Scientist: How does a binder cover a helical surface where leucine, isoleucine and valine lie among charged and polar side chains? That is the problem on this target, a phage integrase N-terminal SAM-like domain-containing protein from Peribacillus.

The target sequence, possibly a single domain, is: MLIKDLLKEFSFDLQIKNYSKRTIESYKYNIDQLIMFLDKQHEISDIEDVSSLHIKRFVQYQLEIGNKSNYINTIIKSVRAFYGYLVSEE

The starting 88-residue minibinder is: DEEEEAIAVFAEIAEAAKSARNGRKGLAEFLSELGKGDDDIVEGFEIVLKSKNASEILDLMFEIASGDLSDEEVEERKARVRELLAED

The two are predicted to dock like this:
């Protein structure tokens, strides 16, 4: 199942739960950064192919391009919420 | 000792990484360890990310998590992490 399609489902879930438009766009933007990284650096688009090692490499990439710890943590929070949703849908 | 707390907390994250497998549940558990609490920031993870040596520290901690190292090799990696954190 494609990660990008699951993100669309997550964004609809957030809308149903009455999250603000700004909050939903922030989640989408942050999770899209992971999706683009996985696609470009690892040629991964299927949710079942993602591992903790890819998360490590994503964090290392964010550090390399100069993003600060607080910003990287914000991205990781969004990714964590996404995976919490995915597990709840099983 | 802030450095020892950072290493201890990241050891829990690294252990979760060891048991994290491909698939949603394992990765969700790993990500949960990264963002414990209402603030969603694990102090040890934040300390590592703030280091000028963050990328090398992350590599070392995942080596420890691999389960492939002897006890002596693990302690060598922990000592190296302490050295790298002290450079900040």
């Amino acid at each position: 199942m494609l990660i990008k399609d699951l993100l669309k489902e997550f964004s609809f879930d957030l809308q149903i739960k009455n999250y603000s438009k700004r909050t939903i766009e922030s989640y989408k933007y942050n999770i899209d950064q992971l999706i683009m990284f996985l696609d470009k650096q690892h040629e991964i688009s299927d949710i079942e192919d993602v591992s903790s090692l890819h998360i490590k490499r994503f964090v290392q990439y964010q550090l390399e391009i100069g993003n600060k710890s607080n910003y990287i943590n914000t991205i990781i929070k969004s990714v964590r919420a996404f995976y919490g949703y995915l597990v709840s849908e099983e | 000792d802030e450095e020892e707390e950072a290493i201890a907390v990241f050891a829990e994250i690294a252990e979760a990484a060891k048991s994290a497998r491909n698939g949603r549940k394992g990765l969700a558990e790993f990500l949960s360890e990264l963002g414990k609490g209402d603030d969603d920031i694990v102090e040890g993870f934040e300390i590592v990310l703030k280091s000028k040596n963050a990328s090398e520290i992350l590599d070392l901690m995942f080596e420890i998590a691999s389960g492939d190292l002897s006890d002596e090799e693990v302690e060598e990696r922990k000592a190296r992490v302490r050295e790298l954190l002290a450079e900040d």

Colleague: It has to shelter the greasy groups while leaving the polar ones partners or water. Every structure and binding change here is computed rather than measured. Each candidate is compared with the reference, the best design so far.

Scientist: Which way does affinity move with F62Q?

Colleague: Sharply downward, in the prediction. Phe62, in the binder's fourth helix, rests against target Ser52 and Lys56. With glutamine there is no reliable placement, perhaps because an amide cannot replace a ring lying along lysine's hydrocarbon stem.

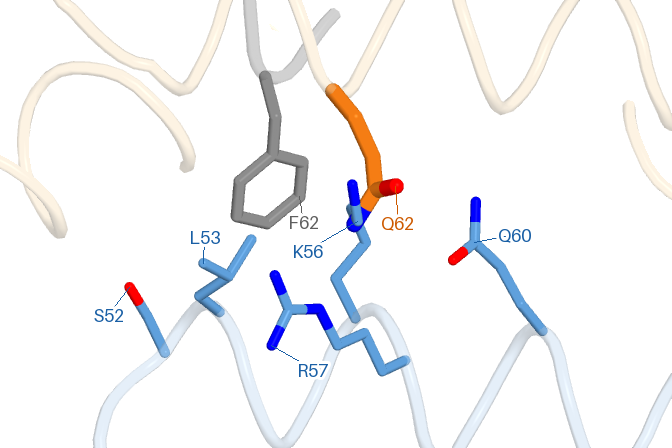
F62Q overlaid on the earlier pose near target Ser52 and Lys56, with the old side chain gray, the new one orange and target residues blue. The close-ups each come from a single predicted structure, whose polar contacts are dashed; the discussion ignores those that don't recur across predictions.

Scientist: Is L27F an upgrade or a downgrade?

Colleague: A predicted downgrade. Leu27, in the binder's second helix, nestles among target Val50, Ser51, Ser52 and Tyr83. Phenylalanine leaves the pose uncertain; it is still greasy, but probably the wrong shape.

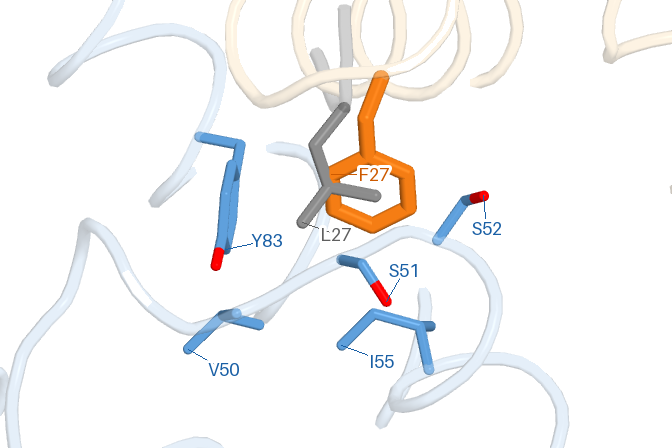
L27F beside target Val50, Ser51, Ser52 and Tyr83.

Scientist: Does the candidate with S32E, E46Y and L49H retain less affinity?

Colleague: Yes, far less is predicted, and no dependable pose emerges. In the reference, binder Ser32 grazes target Arg80. On the binder's third helix, Glu46 hydrogen-bonds to target Ser69 and Asn73, while Leu49 meets target Leu63, Ser69 and Ile72. Both bonding and packing could suffer, but no swap can be singled out.

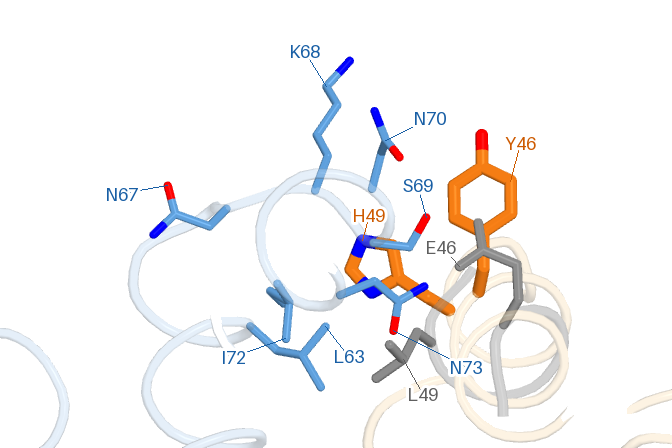
L49H and E46Y overlaid on the earlier pose near target Leu63, Ser69, Ile72 and Asn73.

Scientist: Could S32E, D40E and F62S together boost binding?

Colleague: No, modelled binding falls steeply, with the complex unresolved. Binder Ser32 and Asp40 only brush target Arg80 and Lys77, respectively. Given F62Q, I suspect the loss of the binder's Phe62 ring, though this combination cannot establish that.

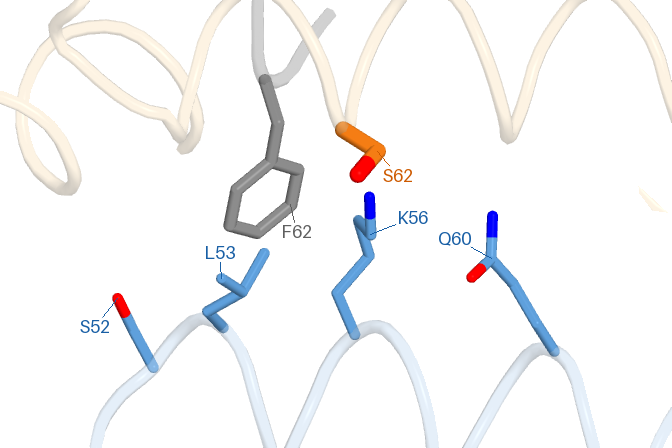
F62S overlaid on the earlier pose near target Ser52, Leu53 and Lys56.

Scientist: Does K25H bring stronger binding?

Colleague: No, predicted binding roughly matches the reference. Lys25, in the binder's second helix, hardly reaches target Val87 and Glu90. Histidine packs against the valine and hydrogen-bonds to the glutamate, but binder Arg24 loses contact with target Ile47. These changes may cancel, and the swap is not kept.

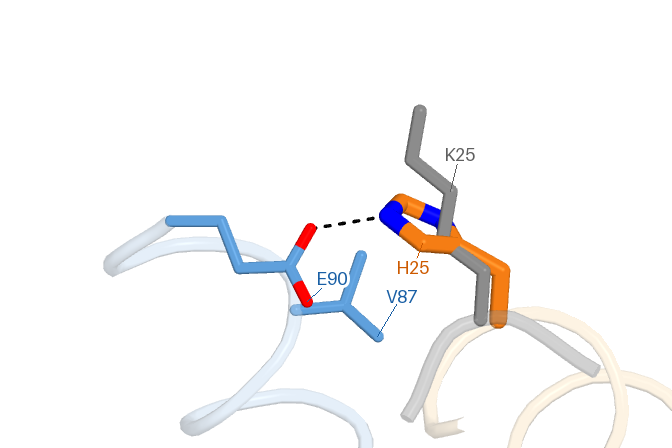
K25H beside target Val87 and Glu90.

Scientist: Should the candidate with L34F, E46D and L49R bind worse?

Colleague: Yes, far worse by prediction, with no trustworthy pose. Binder Leu34 skims target Ile55 and Ile76, and phenylalanine adds bulk there. Aspartate shortens the reach toward target Ser69 and Asn73, while arginine brings charge toward target Leu63 and Ile72. Any of these could contribute.

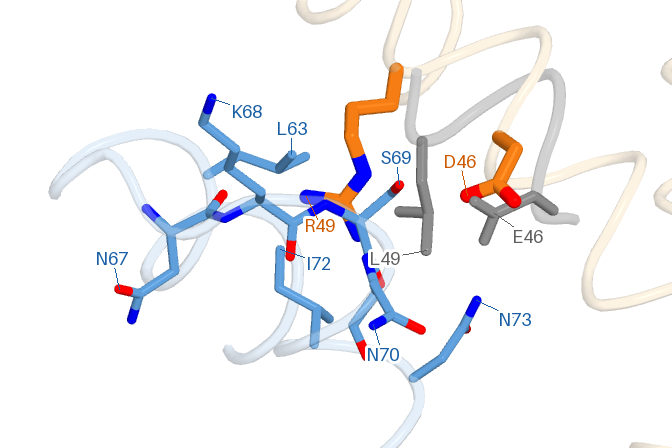
L49R and E46D overlaid on the earlier pose near target Leu63, Ser69, Ile72 and Asn73.

Scientist: Where does affinity go with F30Y?

Colleague: Downward, as computed. Phe30, in the binder's second helix, lies against target Ser52 and Ile55. The tyrosine version cannot be placed with confidence; its hydroxyl may lack room or a partner.

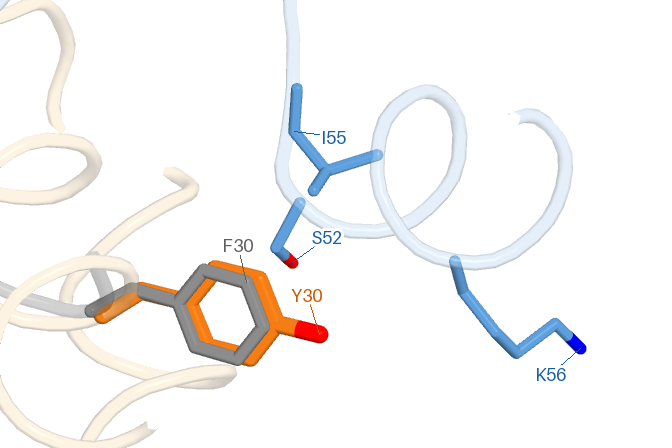
F30Y beside target Ser52, Ile55 and Lys56.

Scientist: Do A20I, A54I and L58M make an upgrade or a downgrade?

Colleague: A large predicted downgrade. Binder Ala20 lightly touches target Ser52. On the binder's fourth helix, Ala54 meets target Leu63, and Leu58 meets target Val59 and Gln60. Enlarging the alanines might crowd the fit, but with simultaneous swaps and an unsettled pose, the cause stays open.

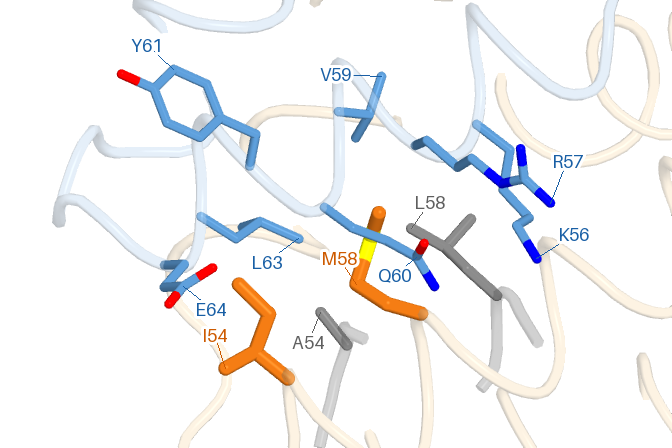
L58M and A54I overlaid on the earlier pose near target Val59, Gln60 and Leu63.

Scientist: Does F62M leave less affinity than the reference has?

Colleague: Yes, much less is expected, and no clear arrangement replaces the ring's contacts with target Ser52 and Lys56. Methionine is hydrophobic, so this result and F62Q suggest that the flat, rigid ring matters beyond its greasiness.

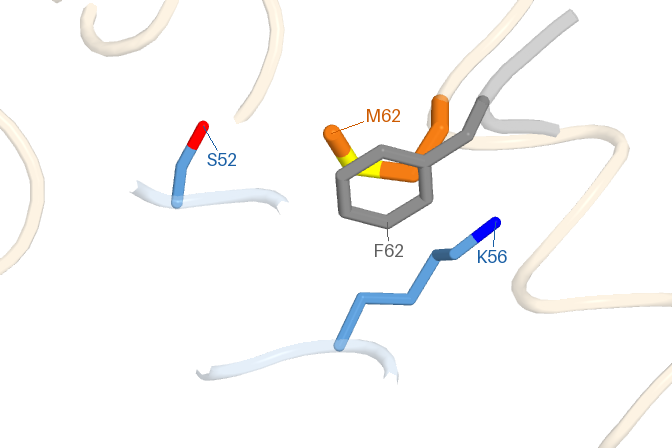
F62M beside target Ser52 and Lys56.

Scientist: Might G23H boost binding?

Colleague: No, it greatly reduces predicted binding and leaves the pose in doubt. Gly23 sits in a binder loop, just touching target Glu48 and Val50. The turn may need glycine's backbone freedom, or lack space for a side chain.

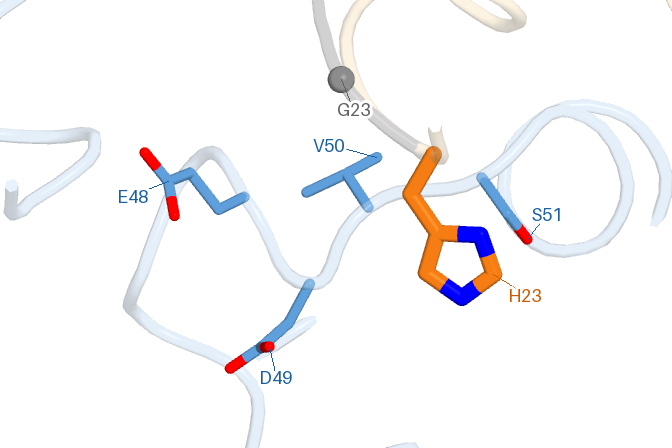
G23H beside target Glu48 and Val50.

Scientist: Does stronger binding result from G35N?

Colleague: Yes, stronger binding is predicted, and this becomes the reference. Binder Gly35, also in a loop, hydrogen-bonds through its backbone to target Arg80. Asparagine keeps that bond, adds one to target Asn73 and leans on target Lys77, so its amide seems to suit this polar patch. Binder Arg24 also gains a salt bridge to target Glu90.

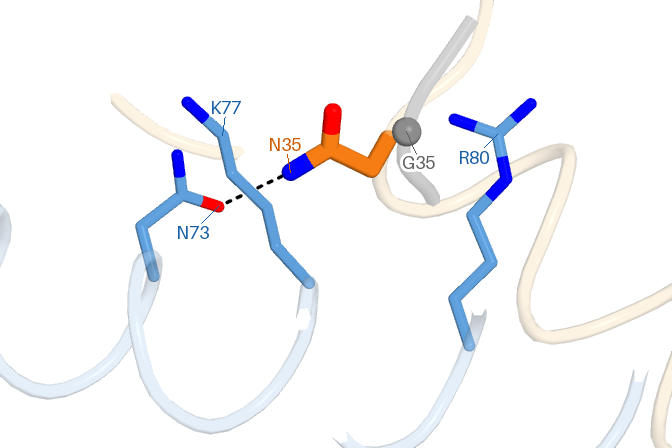
G35N beside target Asn73, Lys77 and Arg80.

Scientist: Should adding K25G, L27S and L34V make binding worse?

Colleague: Yes, the prediction is far worse, without a credible pose. Binder Lys25 grazes target Val87, binder Leu27 fills the niche by target Tyr83, and binder Leu34 now contacts target Ile76. All three side chains shrink, plausibly costing packing and helix stability.

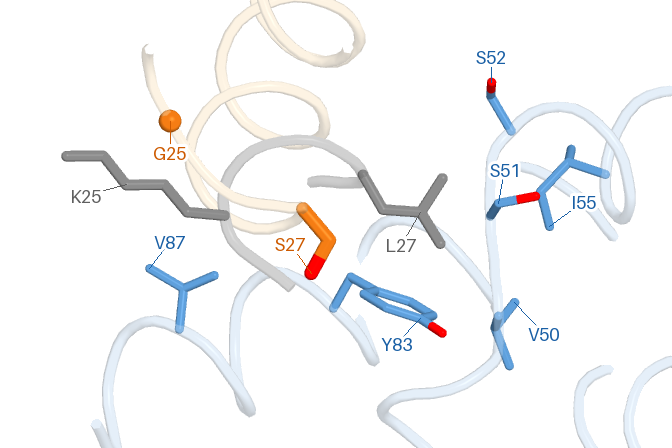
L27S and K25G overlaid on the earlier pose near target Val50, Tyr83 and Val87.

Scientist: In which direction does V42D move affinity?

Colleague: Downward, the model predicts. Val42, in a binder loop, has no consistent target contact. Aspartate forms a salt bridge with target Arg80, which binder Asn35 now also packs against. However, binder Ala17 loses its backbone hydrogen bond to target Ser52, and binder Arg24 and Phe30 lose packing against target Glu90 and Ile55, respectively. The new charge pair apparently cannot repay those losses.

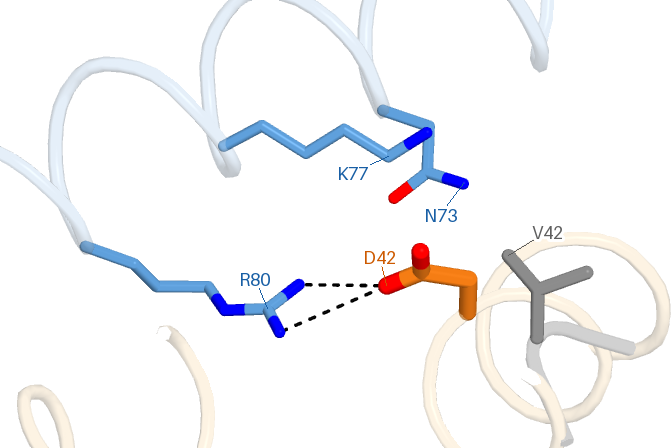
V42D with target Asn73, Lys77 and Arg80.

Scientist: Is L27S alone an upgrade or a downgrade?

Colleague: A severe downgrade in predicted binding. Serine hydrogen-bonds to the backbone of target Val50 and still touches target Tyr83, but gives up leucine's packing along target Val50, Ser51 and Ser52. Binder Leu31 gains target Ile55, while binder Ala17 loses its bond to target Ser52 and binder Leu34 leaves target Ile76. Alongside L27F, this suggests that the niche wants leucine's size and shape.

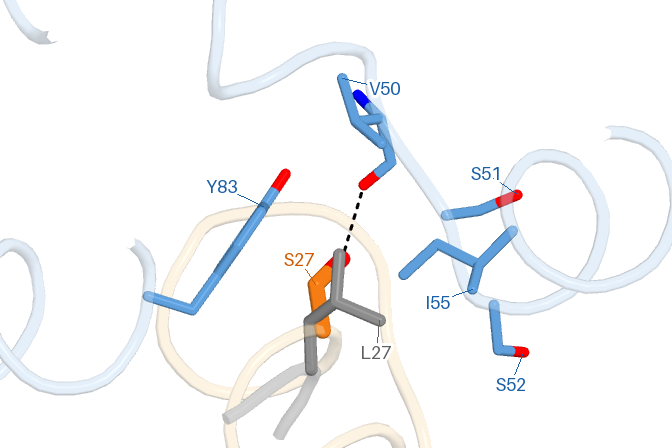
L27S beside target Val50, Ser51, Ser52 and Tyr83.

Scientist: Does the candidate with F10L, A28I and I41F retain less affinity?

Colleague: No, it is predicted to hold far more, and it becomes the reference. Ala28, in the binder's second helix, touches only target Tyr83, whereas isoleucine also reaches target Arg80, Gly84 and Val87. Binder loop residue Ile41 has no stable contact in the previous reference, whereas phenylalanine covers target Ile72, Asn73 and Ile76, its backbone hydrogen-bonding to that asparagine. Binder position 10 makes no lasting target contact either way.

Elsewhere, binder Arg24 trades packing against target Glu90 for Tyr83, and binder Leu58 gains target Lys56. Binder Leu34 and Asn35 lose packing against target Ile76 and Lys77, respectively. Broader nonpolar coverage probably explains the gain, but the swaps' shares cannot be separated.

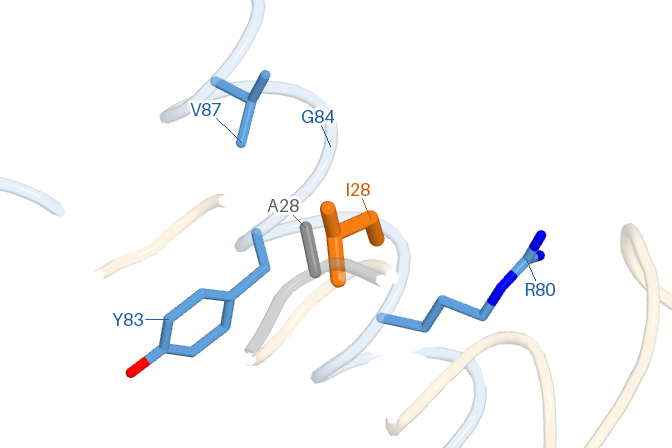
A28I beside target Arg80, Tyr83, Gly84 and Val87.

Scientist: Could K25G, L31F and S55T strengthen binding?

Colleague: No, computed binding drops heavily, and the placement is unreliable. Binder Lys25 now rests on target Val87, binder Leu31 sits among target Val79, Arg80 and Tyr83, and binder Ser55 hydrogen-bonds to target Gln60. Glycine may loosen the helix, phenylalanine may crowd its site, or threonine may disturb the bonding.

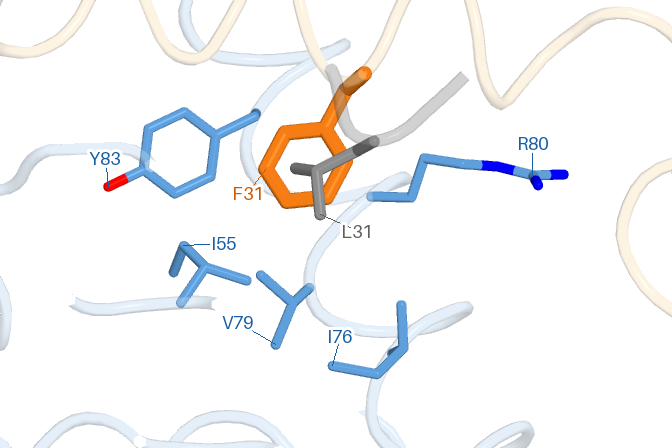
L31F beside target Val79, Arg80 and Tyr83.

Scientist: Which design comes out best overall?

Colleague: The one carrying F10L, A28I, G35N and I41F. It has a confidently modelled interface and is predicted to bind far better than the start.

Its sequence is: DEEEEAIAVLAEIAEAAKSARNGRKGLIEFLSELNKGDDDFVEGFEIVLKSKNASEILDLMFEIASGDLSDEEVEERKARVRELLAED

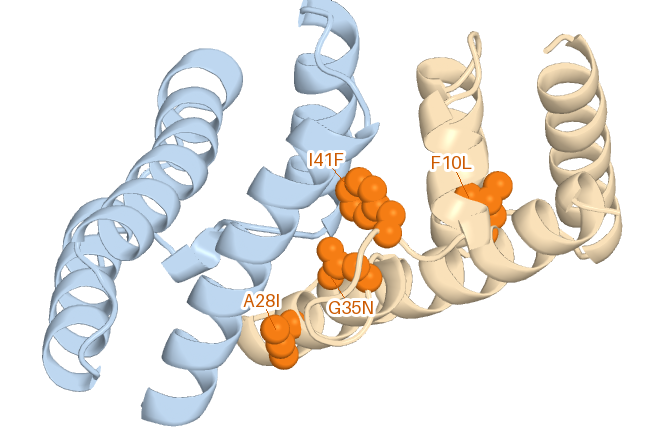
The whole final complex, with the target pale blue, the binder pale orange and side chains that differ from the start as orange spheres.

Scientist: So what does this target want from a binder?

Colleague: The predictions favor closely fitted hydrophobic side chains: binder Leu27 and Leu31 around target Tyr83, binder Phe30 against target Ile55, and binder Phe62 against target Lys56. They also favor binder Ile28 reaching target Val87 and binder Phe41 covering target Ile72 and Ile76, though only as a set with Leu10.

Around that packing, they favor binder Asn35 bonding to target Asn73. The best model also keeps salt bridges from binder Arg24 and Asp59 to target Glu48 and Lys56, and hydrogen bonds from binder Glu46 and Ser55 to target Ser69 and Gln60, respectively, although no swap tests these alone.

On the binder, the predictions argue against replacing Gly23 with something bulky, resizing Leu27, adding a hydroxyl to Phe30 or removing the Phe62 ring. They also discourage gaining a hydrogen bond or salt bridge at the cost of that central packing.